Engineer: The target is a DUF2188 domain-containing protein from Bradyrhizobium.

Target sequence: MAGVQYFVTRYKGQWAVSLKDVYSGPYATEQEAIGVAVESAHEQGQAGNDAQVLVQGHDNRFRSEWVYGCDPYPPG

Starting minibinder: MSEQERMLREFLERQGIFSDEEINRIMETYRRYAKSEEEAINKRGQVIMAVHNADSSEEAFDAIMRALMQD

The predicted pose of the binder on its target:
């Protein structure tokens, strides 16, 4: 599997994490959703896949939050 | 087809709510507006968000098209 992206999205007033067609959530806070996404991305990276977490901003654009191999785990 | 295009098409097909014509139109718009790998990834996230937050296939399609065409 090439690279995987975990998308942390706003979902009906809460937050969700999406990878391909698999959905996890809802989570009450952005930080909770990010934590879940980073744990999952780290596991993917440990298994040999490129992995990153992107978070939906207020302008609906997704921005990189954490990249396996580039950012510390656990995130500071 | 790029990896981002393949992933988007597979996502749309798996939702099971779009016709082949709708999927083709979404993919044509995606190719037109996703001008870099960074933009392709960002727009795929916006499509996923639009689908998950929509209450009907019509709403999902409209939200996707708006997201894809947004600069």
């Amino acid at each position: 599997m090439a690279g995987v992206q975990y998308f942390v999205t706003r979902y009906k007033g809460q937050w969700a994490v999406s990878l391909k067609d698999v959905y996890s959530g809802p989570y009450a806070t952005e930080q909770e959703a990010i934590g879940v996404a980073v744990e999952s991305a780290h596991e993917q990276g440990q298994a040999g896949n490129d992995a990153q977490v992107l978070v939906q901003g207020h302008d609906n654009r997704f921005r990189s939050e954490w990249v396996y191999g580039c950012d510390p785990y656990p995130p500071g | 087809m790029s990896e981002q295009e393949r992933m988007l098409r597979e996502f749309l097909e798996r939702q099971g709510i779009f016709s082949d014509e709708e999927i083709n139109r979404i993919m044509e718009t995606y190719r037109r507006y996703a001008k870099s790998e960074e933009e392709a990834i960002n727009k795929r996230g916006q499509v996923i968000m639009a689908v998950h937050n929509a209450d009907s296939s019509e709403e999902a399609f409209d939200a996707i098209m708006r997201a894809l065409m947004q600069d």

All structures and binding outcomes here are computer predictions, not measurements.

What does Arg14→Ser do in the binder's first helix?

Analyst: Predicted affinity is about the same. Arg14 forms a salt bridge with target Asp21, while serine keeps contact without the charge pairing. That suggests the bridge contributes little. The starting design stays in place.

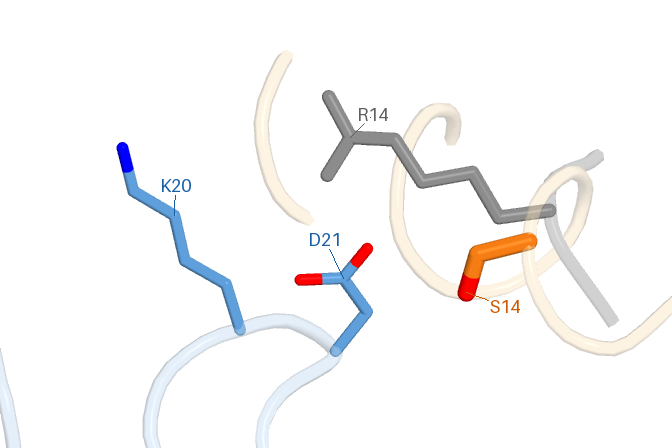
Arg14→Ser near target Lys20 and Asp21, with the old side chain gray, the new one orange and target residues blue. Throughout, dashed lines are the polar contacts of just the one model drawn; a bond that most other predictions lack is treated as absent in the text.

Engineer: What about Gln4→Ala, in the same helix?

Analyst: The modelled interaction gets weaker. Gln4 only brushes target Gln5, and alanine has no lasting contact. The shorter reach may matter, though so faint a contact is a thin explanation. Gln4 stays.

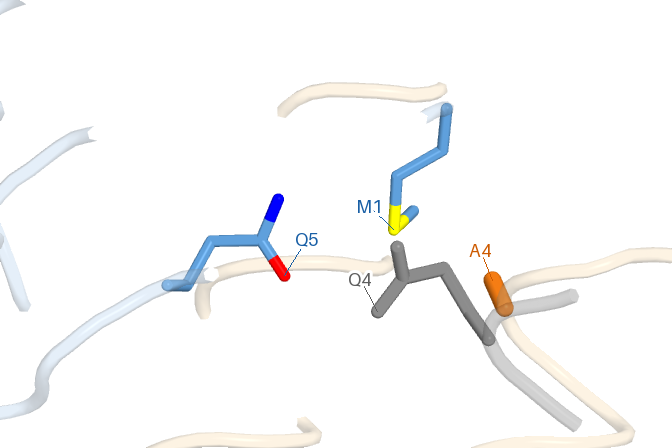
Gln4→Ala beside target Met1 and Gln5.

Engineer: And Ala50→Leu, in the third helix?

Analyst: It is predicted to be helpful. Neither side chain has a steady hold on the target, although binder Gln4 gains a hydrogen bond to target Gln5. Leucine might improve the binder's internal packing, but the contacts do not settle the cause. This becomes the best design so far.

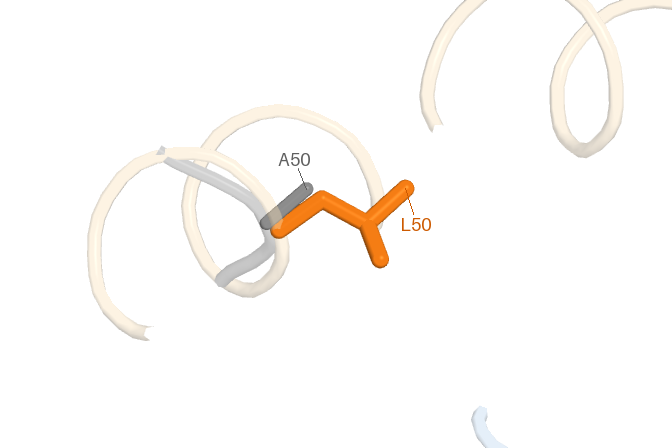
Ala50→Leu, with no target residue close enough to be drawn.

Engineer: Building on that, how does Gly45→Phe/His52→Ala fare in the third helix?

Analyst: Predicted affinity is far lower, and the binder has no reliable placement. Gly45 lies lightly against target Phe7 and Phe62, and His52 rests on target Tyr11 and Tyr23. A rigid ring may crowd the first site while alanine leaves the second bare, but their effects cannot be separated. Neither is kept.

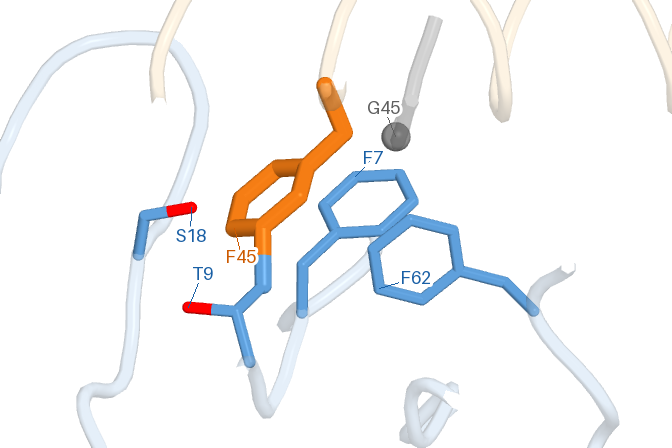
Gly45→Phe among target Phe7, Thr9, Ser18 and Phe62.

Engineer: What happens with Arg14→Lys/Arg44→Pro?

Analyst: The pair is computed to be highly unfavorable and is dropped, with no trustworthy bound structure. Beforehand, Arg44 hydrogen-bonds to target Gln5 and leans on target Phe7. Position 14 tolerates serine, and lysine preserves its charge, so the likelier cause is proline, which lacks a backbone amide hydrogen and could distort the third helix. This variant does not isolate it, though.

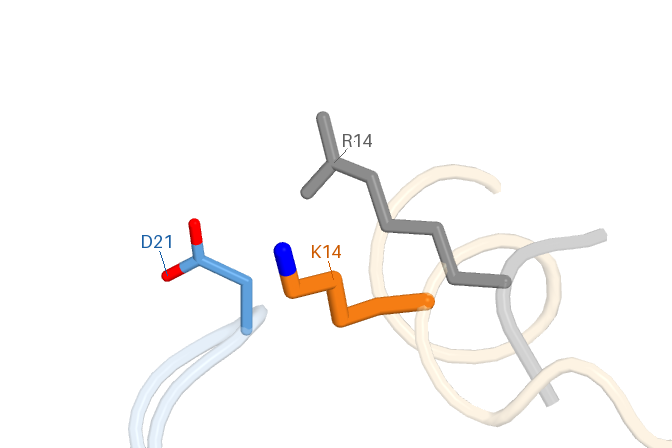
Arg14→Lys next to target Asp21.

Engineer: How about Gln46→Asn, in the third helix?

Analyst: It is inferior by the score. Asparagine keeps the hydrogen bond to the backbone of target Asn60 but, being one carbon shorter, no longer reaches target Phe62. Binder Ile41 also loses target Leu54, and binder Met49 loses target Asn60. Reach appears to matter beyond the amide itself, so Gln46 stays.

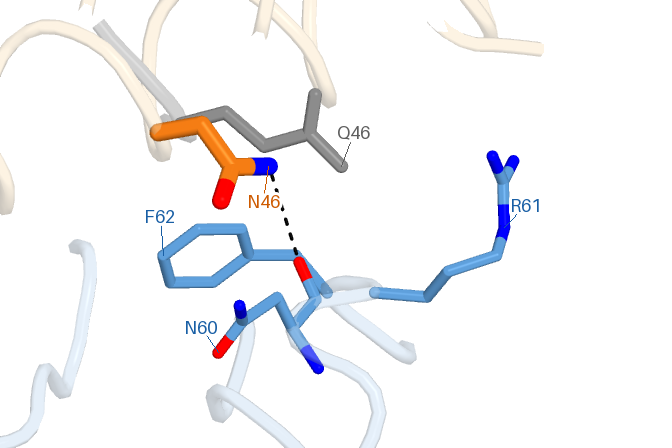
Gln46→Asn with target Asn60, Arg61 and Phe62.

Engineer: What does Met7→Lys do in the first helix?

Analyst: It is predicted to be harmless, with no real gain. Methionine lies against target Lys20, whereas lysine hydrogen-bonds to the target's Gly3 backbone and Gln5. Binder Gln4 loses its own bond to that glutamine, so the changes may cancel. The replacement is not carried forward.

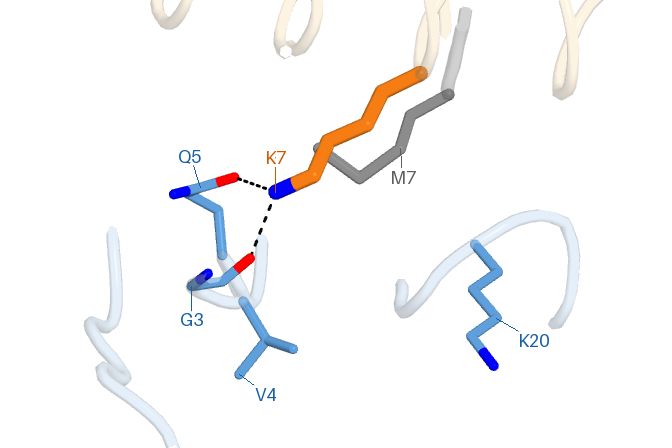
Met7→Lys near target Gly3, Val4, Gln5 and Lys20.

Engineer: And Arg44→Leu/Ile48→Arg, both in the third helix?

Analyst: The modelled interaction is essentially unchanged. Leu44 still meets target Phe7 but cannot hydrogen-bond to target Gln5, which also loses contact with binder Gln4 and Ile41. Ile48 sits against target Phe7 and Tyr23. Arg48 instead lies along the target's Phe7, Leu19 and Lys20, with hydrogen bonds to its Ser18, Lys20 and Tyr23. The losses, and the cost of pulling arginine from water, may offset those gains. Neither replacement is adopted.

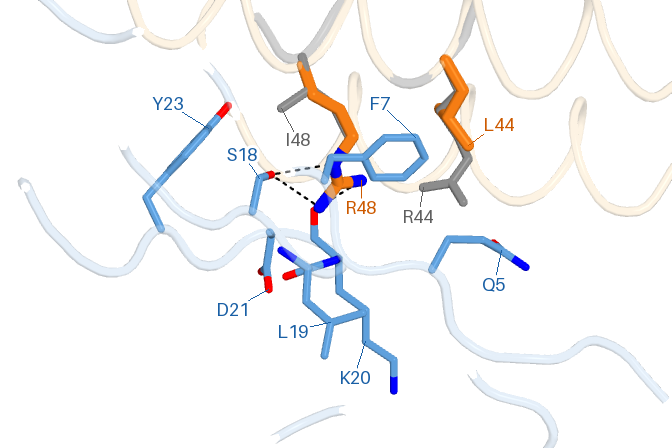
Arg44→Leu/Ile48→Arg with target residues including Gln5, Phe7, Ser18, Lys20 and Tyr23.

Engineer: What comes of Ile41→Arg, earlier in that helix?

Analyst: Predicted affinity is lower. Isoleucine nestles against target Gln5, Phe7 and Leu54. Arginine loses Phe7, and binder Phe11 slips off target Asp21. A compact hydrophobic side chain probably suits that aromatic surface better than a long charged one, and Ile41 remains.

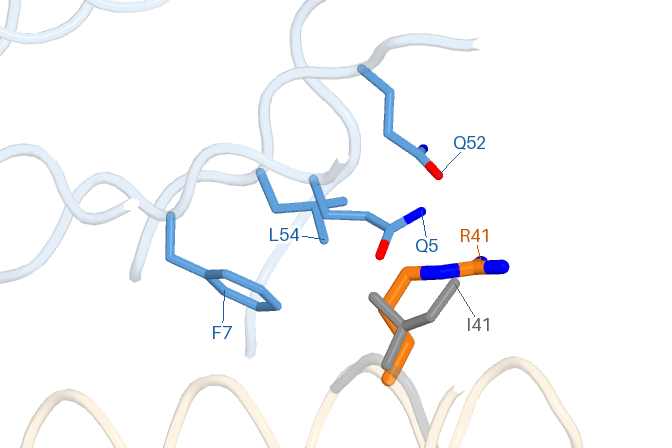
Ile41→Arg beside target Gln5, Phe7, Gln52 and Leu54.

Engineer: How does Phe11→Leu fare in the first helix?

Analyst: The modelled interaction gets stronger. Both side chains rest against target Asp21, so the contacts do not explain it, though the smaller leucine might fit more easily. The best design so far now carries Leu11 and Leu50.

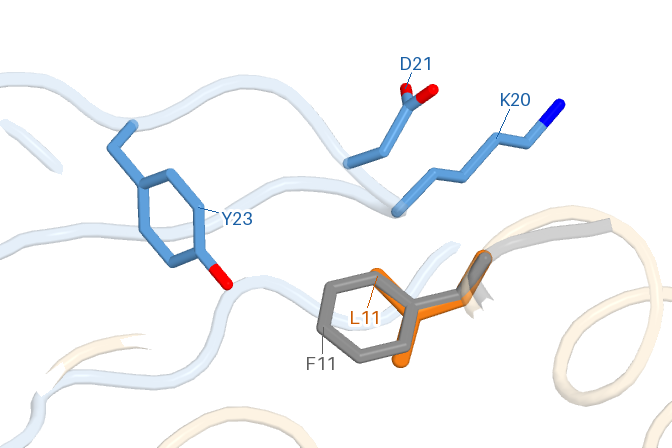
Phe11→Leu near target Lys20, Asp21 and Tyr23.

Engineer: What about Gly45→Met?

Analyst: It is predicted to be very harmful, and no dependable binding arrangement emerges. Glycine, having no side chain, lets the third helix pass close to target Phe7 and Phe62. With the surrounding residues as they are, there seems to be too little room for methionine. The variant is set aside.

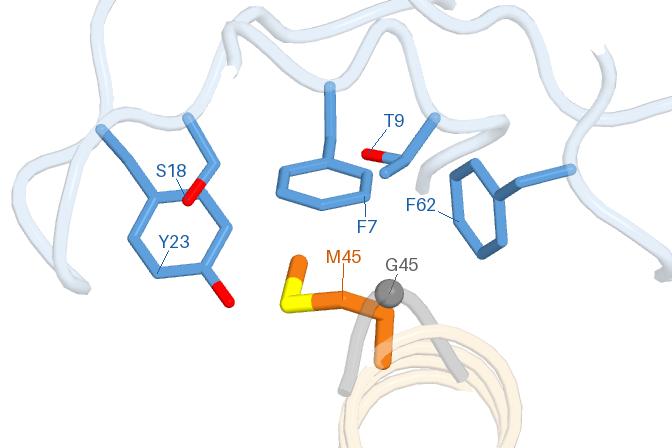
Gly45→Met among target Phe7, Thr9, Ser18, Tyr23 and Phe62.

Engineer: And Gln4→Arg/Ile48→Val?

Analyst: That pair is computed to be unfavorable. Arg4 gives up the faint contact with target Gln5. Val48 retains target Phe7 and Tyr23, and its backbone adds a hydrogen bond to that tyrosine. Losing Gln4 is also unfavorable with alanine, but valine may cover the rings less fully, so either could be responsible. Both are left out.

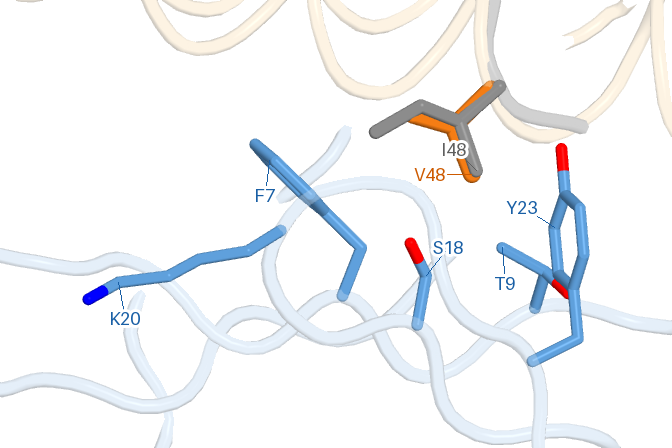
Ile48→Val with target Phe7, Thr9, Ser18, Lys20 and Tyr23.

Engineer: What does Met49→Ser do in the third helix?

Analyst: Predicted affinity hardly moves. Methionine touches target Thr9 and Asn60, while serine keeps Thr9 and hydrogen-bonds to target Gln56. Binder Gln46 trades its hydrogen bond to target Asn60 for packing, and binder Arg14 and Ile41 lose some packing. The new polar contact may just balance the losses. The best design so far is unchanged.

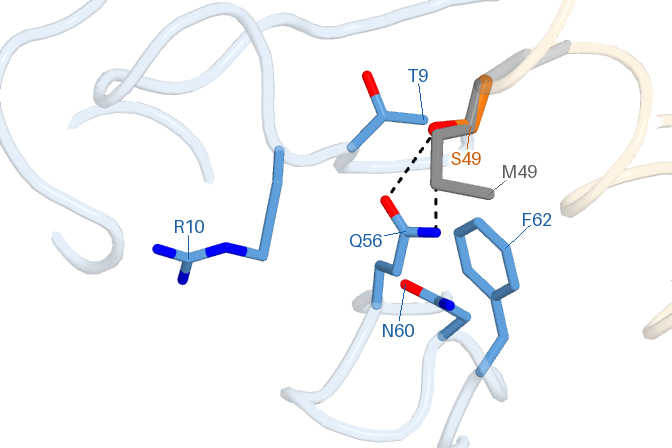
Met49→Ser near target Thr9, Arg10, Gln56, Asn60 and Phe62.

Engineer: How about Met69→Arg, in the fourth helix?

Analyst: It is computed to be neutral and is not retained. Neither residue makes lasting contact with the target, which probably explains why the added charge matters so little.

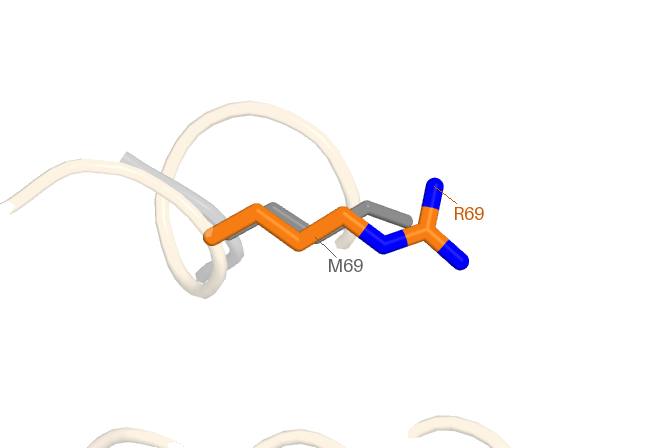
Met69→Arg, with no target residue near enough to show.

Engineer: What happens with Gly45→Met/Met49→Ser?

Analyst: This variant is superior by the score and becomes the best design so far. Met45 packs against target Phe7 and Phe62, which glycine only grazes. Ser49 gives up methionine's contacts with target Thr9 and Asn60 and hydrogen-bonds to target Gln56.

The binder also shifts. Its Asn42 gains contact with target Phe62, its Gln46 packs against target Asn60, and its Ile41 leaves target Gln5. The salt bridge to target Asp21 passes from binder Arg14 to Arg44.

On the same background, Met45 alone is predicted to be very harmful and Ser49 alone neutral, so the benefit belongs to the combination. The positions are about one helical turn apart, and shrinking 49 plausibly makes room for a larger 45.

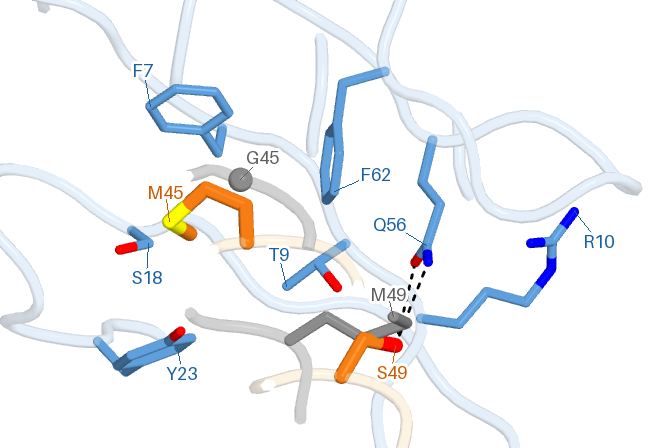
Gly45→Met/Met49→Ser with target residues including Phe7, Thr9, Gln56 and Phe62.

Engineer: From there, what does Glu28→Arg/Glu39→Ala do?

Analyst: The modelled interaction gets much weaker. Position 28, in the second helix, has no steady target contact either way. In the third helix, Ala39 removes the salt bridge to target Arg61, and binder Asn42 loses its contact with that arginine too. This is the more visible explanation, but the charge reversal at 28 may contribute. Both glutamates stay.

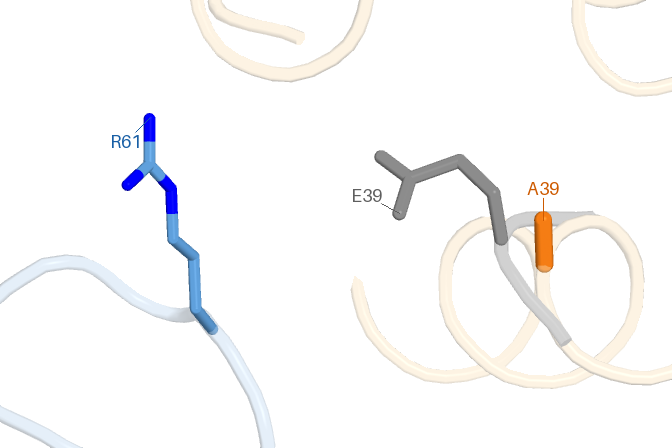
Glu39→Ala beside target Arg61.

Engineer: And Ile41→Val/Gln46→Phe?

Analyst: Predicted affinity is much lower, so neither is kept. Val41 still touches target Phe7. Phe46 retains target Asn60 and Arg61 but loses Phe62, echoing the loss with asparagine. That contact may be important, although valine's smaller size could share the blame.

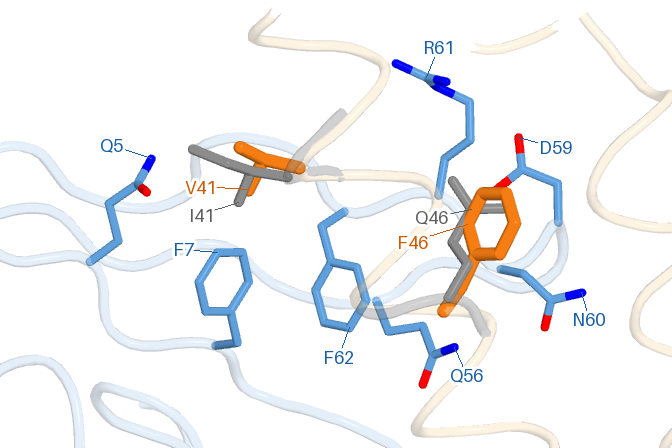
Ile41→Val/Gln46→Phe with target residues including Phe7, Asn60, Arg61 and Phe62.

Engineer: What about Ile41→Phe?

Analyst: It is far inferior by the score, and the binder cannot be placed with confidence. Isoleucine fits against target Phe7, where a broad ring may be too bulky. Hydrophobicity alone seems insufficient here, and Ile41 stays.

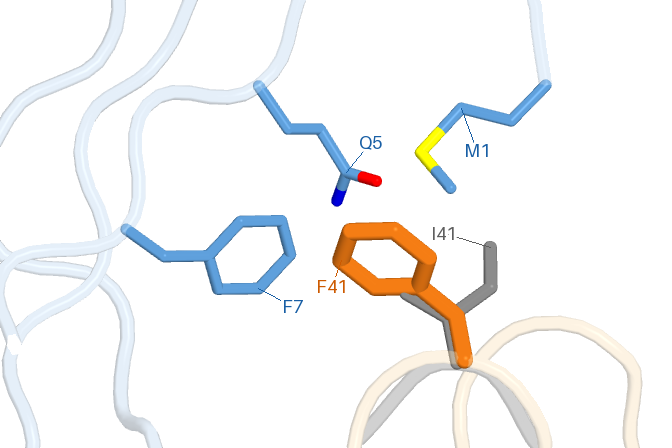
Ile41→Phe laid onto the earlier design's pose, with target Met1, Gln5 and Phe7.

Engineer: Which design is best overall?

Analyst: The one carrying Phe11→Leu/Gly45→Met/Met49→Ser/Ala50→Leu. Its predicted affinity is far higher than the starting design's, and its interface is modelled with confidence.

Final sequence: MSEQERMLRELLERQGIFSDEEINRIMETYRRYAKSEEEAINKRMQVISLVHNADSSEEAFDAIMRALMQD

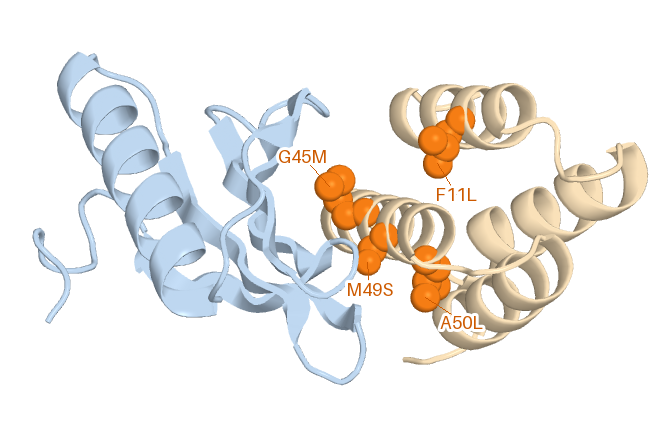
The whole final complex, with the target pale blue, the binder pale orange and side chains that differ from the start as orange spheres.

Engineer: So what does this target want from a binder?

Analyst: The predictions favor a helix laid across the target's strands, with well-fitted hydrophobic side chains on its aromatic patch. Binder Ile41 meets target Phe7, and flexible Met45 covers target Phe7 and Phe62 when paired with small, polar Ser49, which bonds to target Gln56.

Around that center, the favored design is polar. Binder Glu39 and Arg44 pair with target Arg61 and Asp21, respectively. Binder Asn42 and Gln46 lie against target Arg61 and Phe62, His52 rests on target Tyr11 and Tyr23, and Asn53 bonds to the target backbone at Arg10 and Lys12. Leucines at binder positions 11 and 50 are favored for less clear reasons.

In the binder, the predictions argue against arginine or phenylalanine at 41, shortening Gln4 or Gln46, and enlarging 45 while 49 remains bulky. Proline at 44 and the loss of Glu39 or His52 also look risky, though that evidence comes only from paired replacements.